The binder covered a largely nonpolar surface on a helix-turn-helix protein from Gammaproteobacteria, where helices, loops and a short strand come together. A minibinder of 66 residues, it met this surface mainly through its first and third helices.

The target sequence was: MEGKHNSAQGDFAAQLTERFGLLLTQKQLAELLGRSTGGLRYSLCSPSDARTRALKACGCRIGRRVYYPAIEVARIISVADDE

The starting binder was: SGKSLAEILEEQAAQVEKIVIKVGKKRLLREFYRVVRMLRKARGEELFDAFRAFVRVHIKALKADQ

This is the structural model for those sequences.
């Protein structure tokens, strides 16, 4: 890591981008986390932990849907165990 | 697969380019190609900055395409 989380986060971000593209849908994020889409949606409405708050915060509304940038998802998941 | 982050981003760039061209706004097209150059020159942590810039262009293109 030539800075902070470069190699591990970069590898994970690359994997997410290859699998889902630059942006994940809420359904794709649920699949990544091993959650039902409804369960994830409920958690994002009332976040109870730092990881869920960070995931909610990086969401981008495009039309009627919210999308989650793969690089931000990779960063958040890679660091979440610090709480 | 064994693709690097840079290779994956180049493939995604081709798909984003289609949207940017469809939208047809000169400023967005210039920003897109500037970001592609930034991606190609990026090393180490610069690649994360280029990735983030790329995501911003993608979001702008999707919003404009609506």
């Amino acid at each position: 890591m030539e800075g902070k989380h470069n190699s591990a986060q970069g590898d994970f971000a690359a994997q997410l981008t290859e699998r889902f593209g630059l942006l994940l849908t809420q359904k794709q994020l649920a699949e990544l986390l091993g959650r039902s889409t409804g369960g994830l949606r409920y958690s994002l409405c009332s976040p109870s932990d730092a990881r869920t708050r960070a995931l909610k915060a990086c969401g981008c509304r495009i039309g009627r849907r919210v999308y989650y940038p793969a690089i931000e998802v990779a960063r958040i998941i890679s660091v979440a165990d610090d709480e | 697969s064994g693709k690097s982050l840079a290779e994956i981003l180049e493939e995604q760039a081709a798909q984003v380019e289609k949207i940017v061209i469809k939208v047809g706004k000169k400023r967005l097209l210039r920003e897109f190609y500037r970001v592609v150059r930034m991606l190609r020159k990026a090393r180490g942590e610069e690649l994360f900055d280029a990735f983030r810039a790329f995501v911003r262009v993608h979001i702008k293109a999707l919003k404009a395409d609506q």

All structures and outcomes here were predicted by a model, and none was measured in an experiment. Each trial edited the current lead, meaning the best binder design up to that point, and was compared with it.

Trial 1 combined Ile8Val in the first helix with Ala50Val in the third. Ile8 lay against the target's Ala14, Thr17 and Glu18, while Ala50 had no lasting contact with the target. Computed binding went up sharply, and the variant became the current lead. Val8 kept the same partners, and the binder's Gln12 gained contact with target Gly21. A smaller side chain may have let the first helix settle closer, but neither edit was tested alone, so the credit could not be assigned.

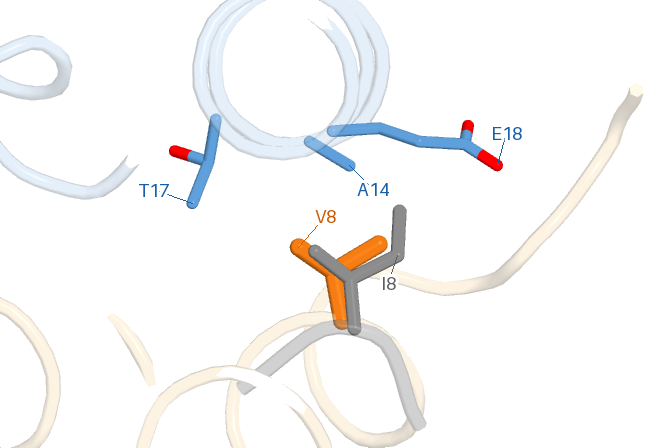
Ile8Val beside target Ala14, Thr17 and Glu18, with the old side chain in gray, the new one in orange and target residues in blue. Here and below, any dashes link polar atoms that lie close in one sampled model; the text goes by what most predictions agree on, which may be fewer bonds.

Trial 2 made Val55Thr in the third helix, where the valine rested on target Pro69. The variant was superior by the score, and the edit was carried forward. Thr55 still met Pro69. Elsewhere, binder Phe51 traded target Thr17 for Ala13, binder Gln66 reached target Gly63, and binder Arg52 lost its salt bridge to target Glu72. Threonine resembles valine with a hydroxyl in place of a methyl, so a compact, more polar residue may have suited this spot.

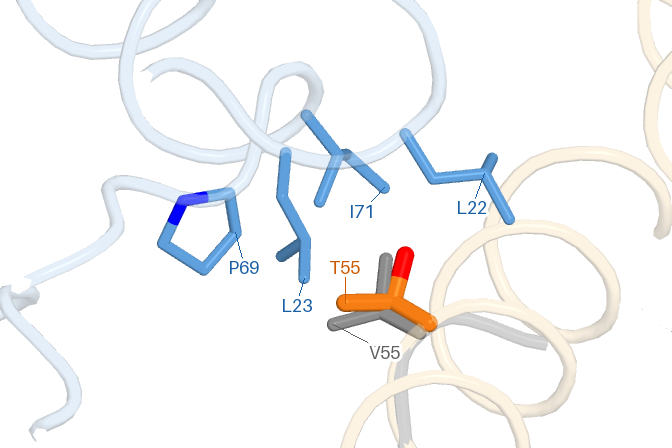
Val55Thr among target Leu22, Leu23, Pro69 and Ile71.

In trial 3, Ile19Leu altered a first-helix residue that had no steady partner on the target. Computed binding was essentially unchanged, and the current lead stood. The leucine found no partner either, which probably explained why this mild swap mattered little.

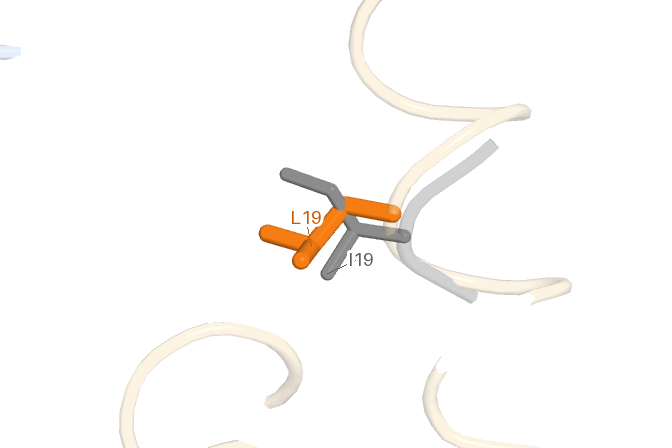
Ile19Leu, with no target residue near enough to draw.

Lys25Ser, in trial 4, replaced a loop lysine that sat outside the interface. The two designs were about level by the score, so the lysine stayed. Serine also remained clear of the target, suggesting that the charge here contributed little to the interaction.

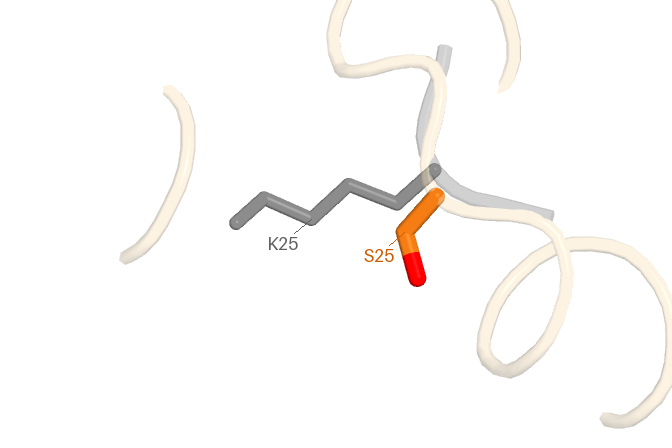
Lys25Ser, with no target residue within drawing distance.

Trial 5 introduced Phe54Leu in the third helix, where the aromatic ring only grazed target Leu22. Computed binding went up, and the edit joined the current lead. Leu54 packed properly against Leu22, although binder Lys3 lost a salt bridge to target Glu18 and binder Gln66 loosened from target Gly63. An aliphatic side chain probably fitted against this loop leucine more easily than a broad, rigid ring.

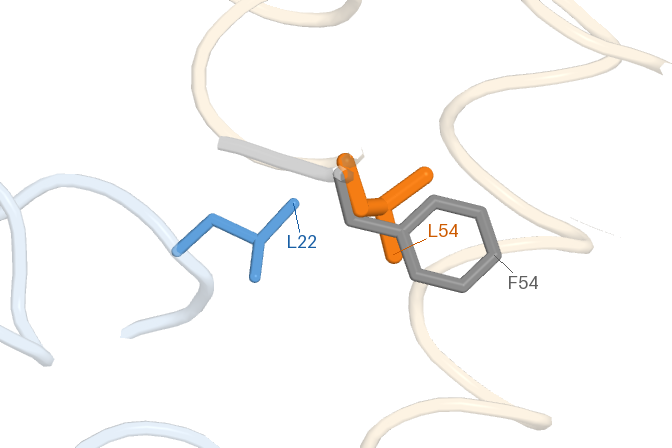
Phe54Leu next to target Leu22.

Trial 6 tested Phe51Val, one helical turn away. This phenylalanine spanned the target's Ala13, Leu22, Ala70 and Ile71. The variant proved inferior by the score and was dropped. Val51 held only Ile71, and binder Val8 lost touch with target Ala14. Valine, though nonpolar, appeared too short to reach across the patch.

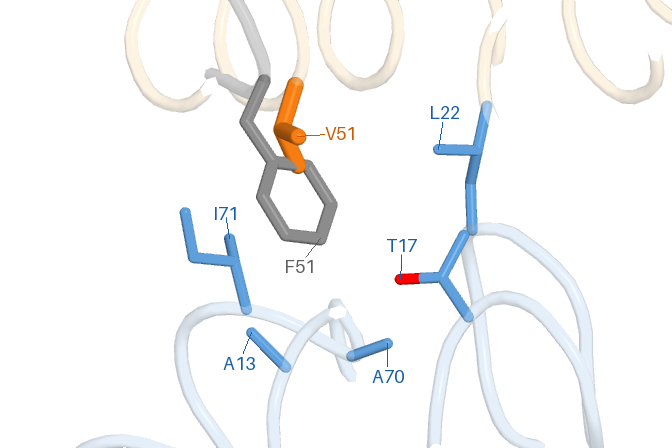
Phe51Val with target Ala13, Thr17, Leu22, Ala70 and Ile71.

Trial 7 paired Ser4Leu with Thr55Phe. Ser4, in a loop, had brushed target Ala14, and Thr55 had sat on target Pro69. Computed binding went down steeply, and neither edit was kept. Leu4 made no stable contact, whereas Phe55 touched the target's Leu23 and Cys60 as well as Pro69. Binder Phe51 shifted from target Ala13 to Thr17, and binder Arg52 came off target Ile71. The ring may have gained its contacts by displacing the third helix, though Ser4Leu could have shared the blame.

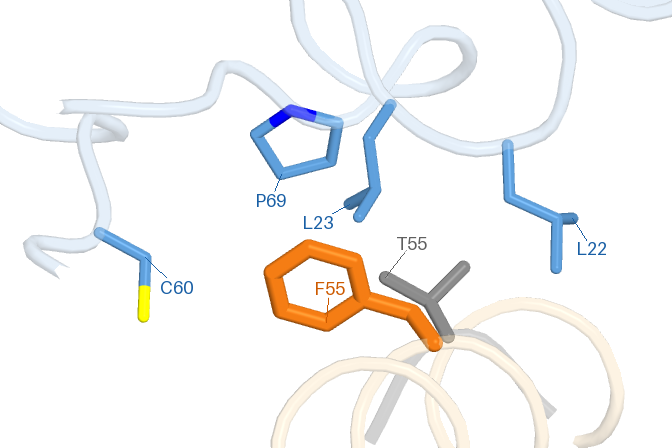
Thr55Phe with target Leu22, Leu23, Cys60 and Pro69.

In trial 8, Phe48Gln changed a third-helix residue that leaned on the target's Gly10 and Ile71. The score hardly moved, and the current lead was retained. Gln48 only skimmed those residues, so the ring's packing there seemed dispensable.

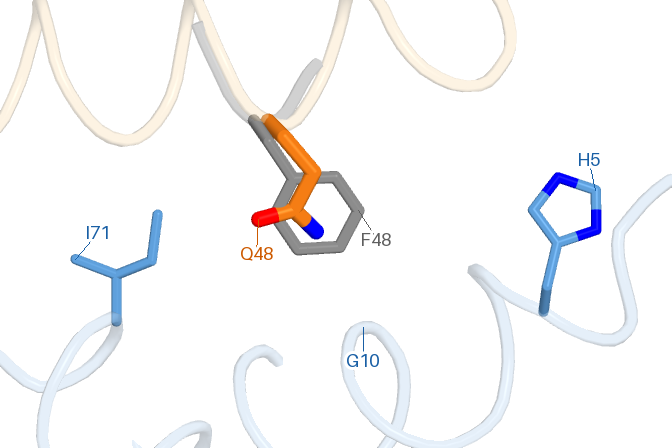
Phe48Gln near target His5, Gly10 and Ile71.

Glu45Ala, in trial 9, removed a charge from the start of the third helix, where the glutamate lightly touched target Lys4 and His5. Computed binding held steady, and the edit was set aside. Ala45 made only glancing contact with target Asn6. Neither side chain appeared to grip this loop enough to matter.

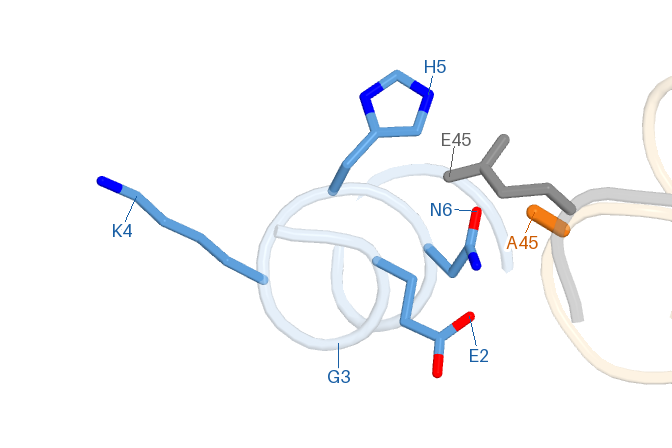
Glu45Ala alongside the target stretch from Glu2 to Asn6.

Trial 10 brought together Phe51Asn and Leu54Tyr. Both original residues contacted target Leu22, and Phe51 also covered target Ala13, Ala70 and Ile71. By the score the pair was far inferior, and it was discarded. The model could not place this binder reliably, so no new contacts could be read. A short polar amide and a bulky phenol plausibly spoiled the nonpolar packing, but their separate effects were unknown.

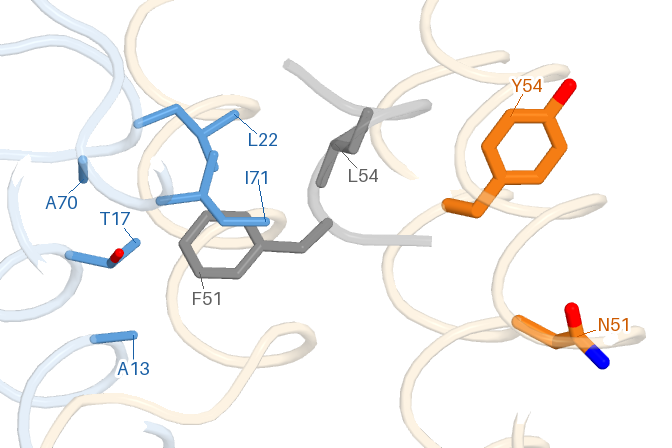
Phe51Asn and Leu54Tyr laid onto the earlier design's pose, with target Ala13, Thr17, Leu22, Ala70 and Ile71.

Trial 11 combined Ala14Lys with Phe51Met. The binder's own Ala14, in the first helix, had no regular contact with the target, while Phe51 occupied the patch just described. Computed binding stayed about the same, and neither edit was adopted. Lys14 remained unengaged, and Met51 kept target Ala13, Ala70 and Ile71 but not Leu22. Binder Leu5 picked up target Ala13, while binder Gln12 let go of target Gly21. Methionine seemed a fair substitute for the ring, unless the two edits had offset each other.

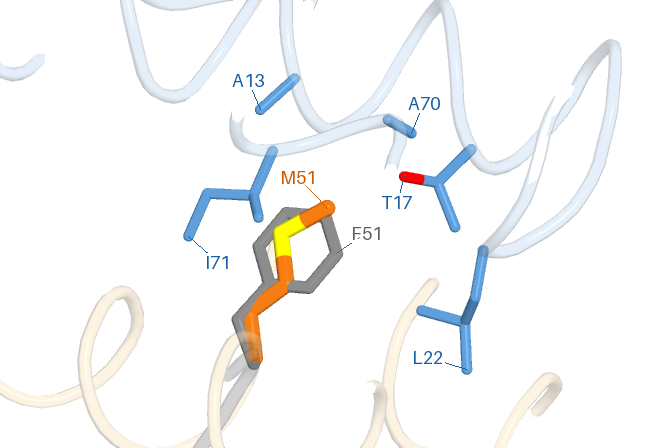
Phe51Met with target Ala13, Thr17, Leu22, Ala70 and Ile71.

With Leu54Val, trial 12 shortened a side chain that packed against target Leu22. The result was neither superior nor inferior by the score, and leucine stayed. Val54 still reached Leu22, in keeping with the idea that this position favored an aliphatic residue without demanding an exact length.

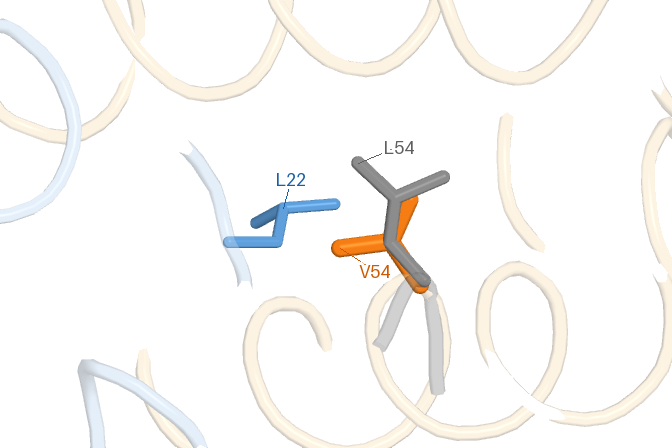
Leu54Val beside target Leu22.

Trial 13 applied Phe51Met alone, again replacing the ring that touched target Ala13, Leu22, Ala70 and Ile71. Computed binding showed no clear change, so Phe51 remained. The contacts shifted just as in trial 11, including those of binder Leu5 and Gln12, which tied those shifts to the methionine. Set beside the valine result, this suggested that position 51 needed nonpolar reach more than aromaticity.

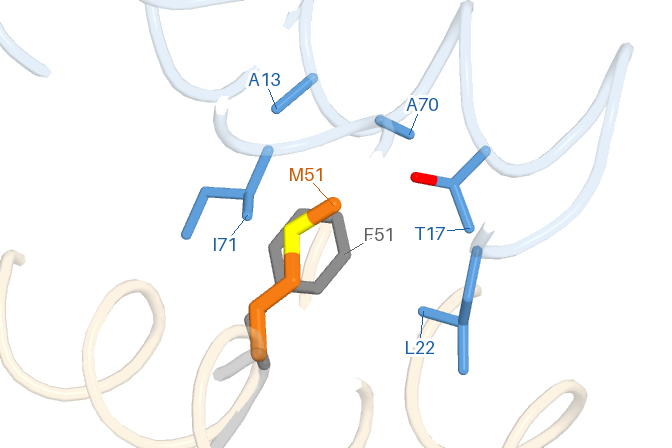
Phe51Met amid target Ala13, Thr17, Leu22, Ala70 and Ile71.

In trial 14, Gly44Met added a side chain in the loop before the third helix, where the glycine had no persistent target contact. Computed binding went down a long way, and the edit was rejected. No dependable pose emerged, so contacts could not explain the loss. Glycine allows backbone angles that strain other residues, and the binder's turn may have relied on that freedom.

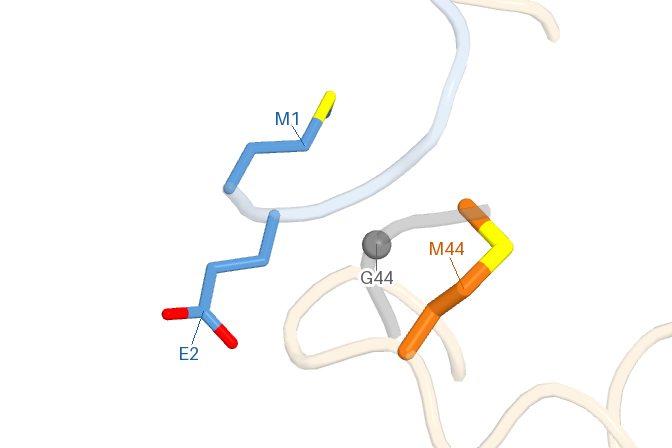
Gly44Met laid onto the earlier design's pose, near target Met1 and Glu2.

Trial 15 made Gln12Ser in the first helix, where the glutamine stretched across target Thr17, Gly21 and Leu22. The variant roughly tied with the current lead and did not replace it. Ser12 retained only Leu22, implying that the other contacts added little.

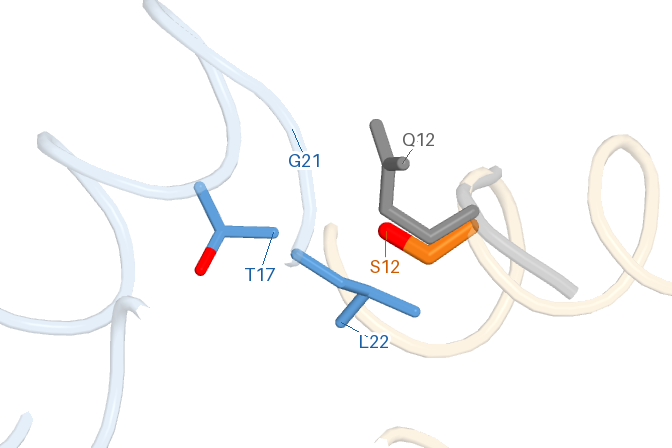
Gln12Ser with target Thr17, Gly21 and Leu22.

Gln66Asn, in trial 16, trimmed the binder's C-terminal residue, which had only faint contact with target Ile62 and Gly63. Computed binding was much as before, and glutamine was kept. Asn66 just brushed Gly63, as might be expected of a loosely held chain end.

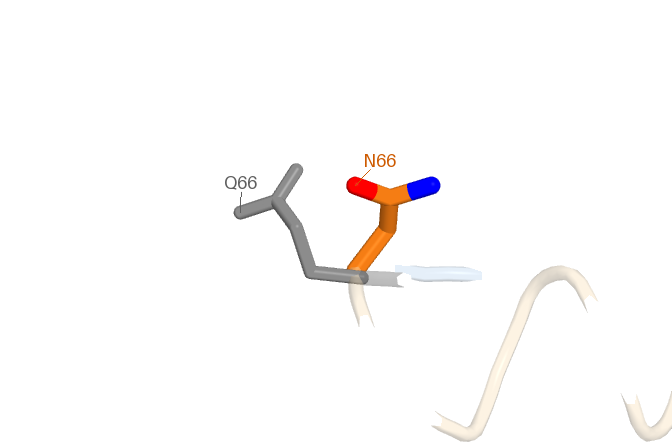
Gln66Asn, with no target residue close enough to be shown.

Trial 17 tried Leu47Met at a third-helix position lacking any steady target contact. The score was about even, leaving the current lead in place. Met47 likewise stayed out of the interface. A salt bridge formed between binder Lys3 and target Glu18 without evident benefit, perhaps because such ion pairs compete with water.

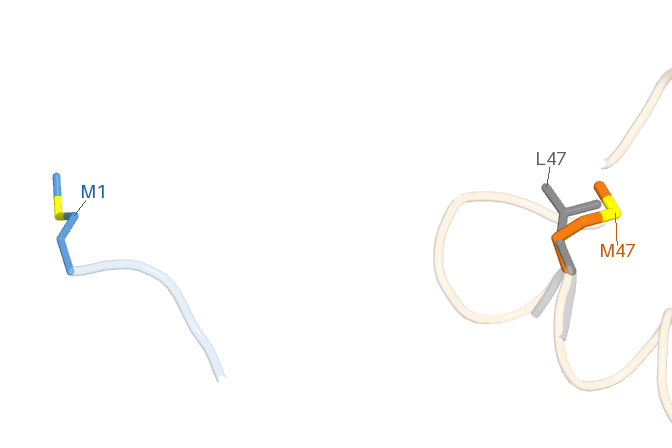
Leu47Met near target Met1.

In trial 18, Ile59Arg replaced a third-helix isoleucine nestled against target Leu23 and the strand residues Cys60 and Ile62. The variant was markedly inferior by the score and was not kept. Arg59 touched the same residues, but the binder's Lys3, Gln12 and Lys63 lost their packing on target Glu18, Gly21 and Ile62, respectively. Placing a large, charged group on a nonpolar patch was the likely cost.

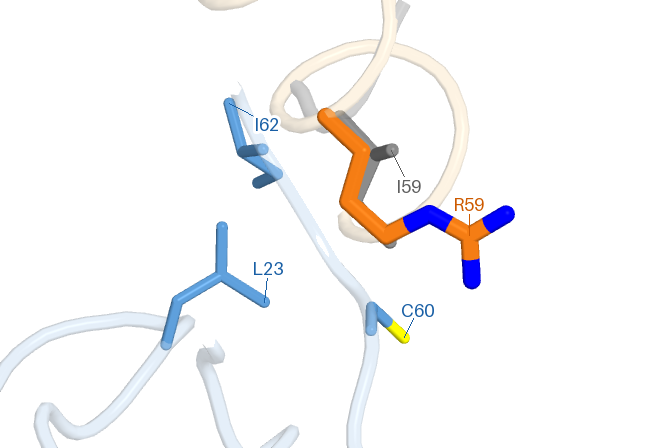
Ile59Arg with target Leu23, Cys60 and Ile62.

Trial 19 joined Leu54Tyr to Thr55Trp, at neighbors that rested on target Leu22 and Pro69, respectively. Computed binding went down heavily, and both edits were dropped. Each ring kept its predecessor's partner, but binder Phe51 gained target Thr17 and binder Arg52 lost target Ile71, as in trial 7. That repetition pointed to crowding at position 55, although the tyrosine may also have contributed.

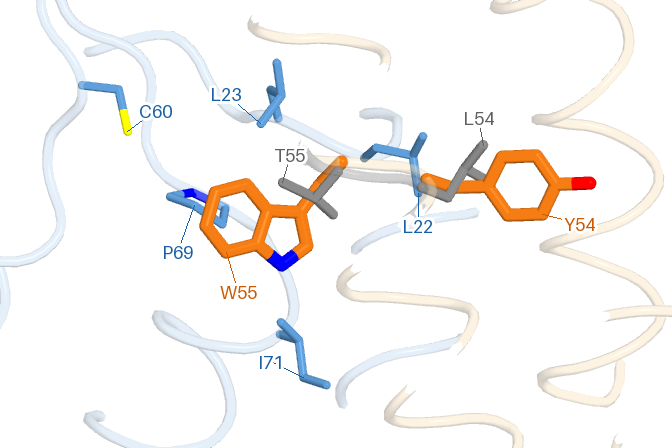
Thr55Trp and Leu54Tyr with target Leu22, Leu23, Cys60, Pro69 and Ile71.

The best design overall was the lead from trial 5, carrying Ile8Val, Ala50Val, Phe54Leu and Val55Thr. It was far superior to the start by the score, and its interface was predicted with confidence.

Its sequence was: SGKSLAEVLEEQAAQVEKIVIKVGKKRLLREFYRVVRMLRKARGEELFDVFRALTRVHIKALKADQ

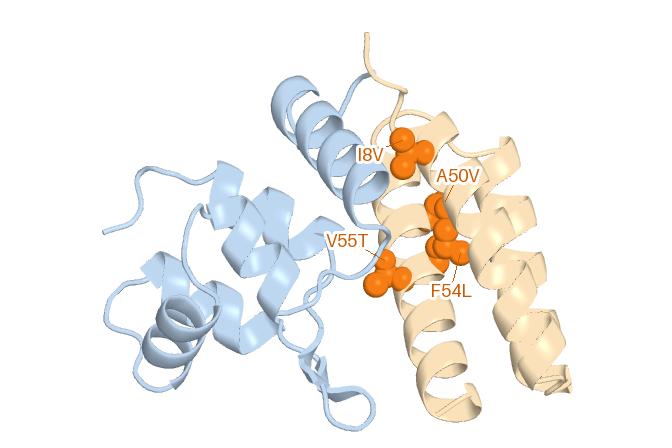
The whole final complex, with the target in pale blue, the binder in pale orange and the side chains that differ from the start as orange spheres.

Against this target, the predictions favored a third helix with closely fitted, mostly nonpolar side chains. Binder position 51 did best with a long hydrophobic residue, phenylalanine or methionine, over target Ala13, Ala70 and Ile71. Position 54 preferred leucine or valine against target Leu22, position 55 a compact threonine on target Pro69, and position 59 isoleucine over arginine at target Leu23, Cys60 and Ile62. The binder's His58, Leu62 and Lys63 extended this face but were never varied. On the first helix, Val8 covered target Ala14, Thr17 and Glu18, and was favored as a pair with binder Val50.

Binder positions 12, 45, 48 and 66 tolerated the smaller residues tried. The predictions argued against a short side chain at 51, a positive charge at 59 and a bulky replacement for Gly44. They also disfavored aromatic rings at 54 and 55, though much of that evidence came from paired edits.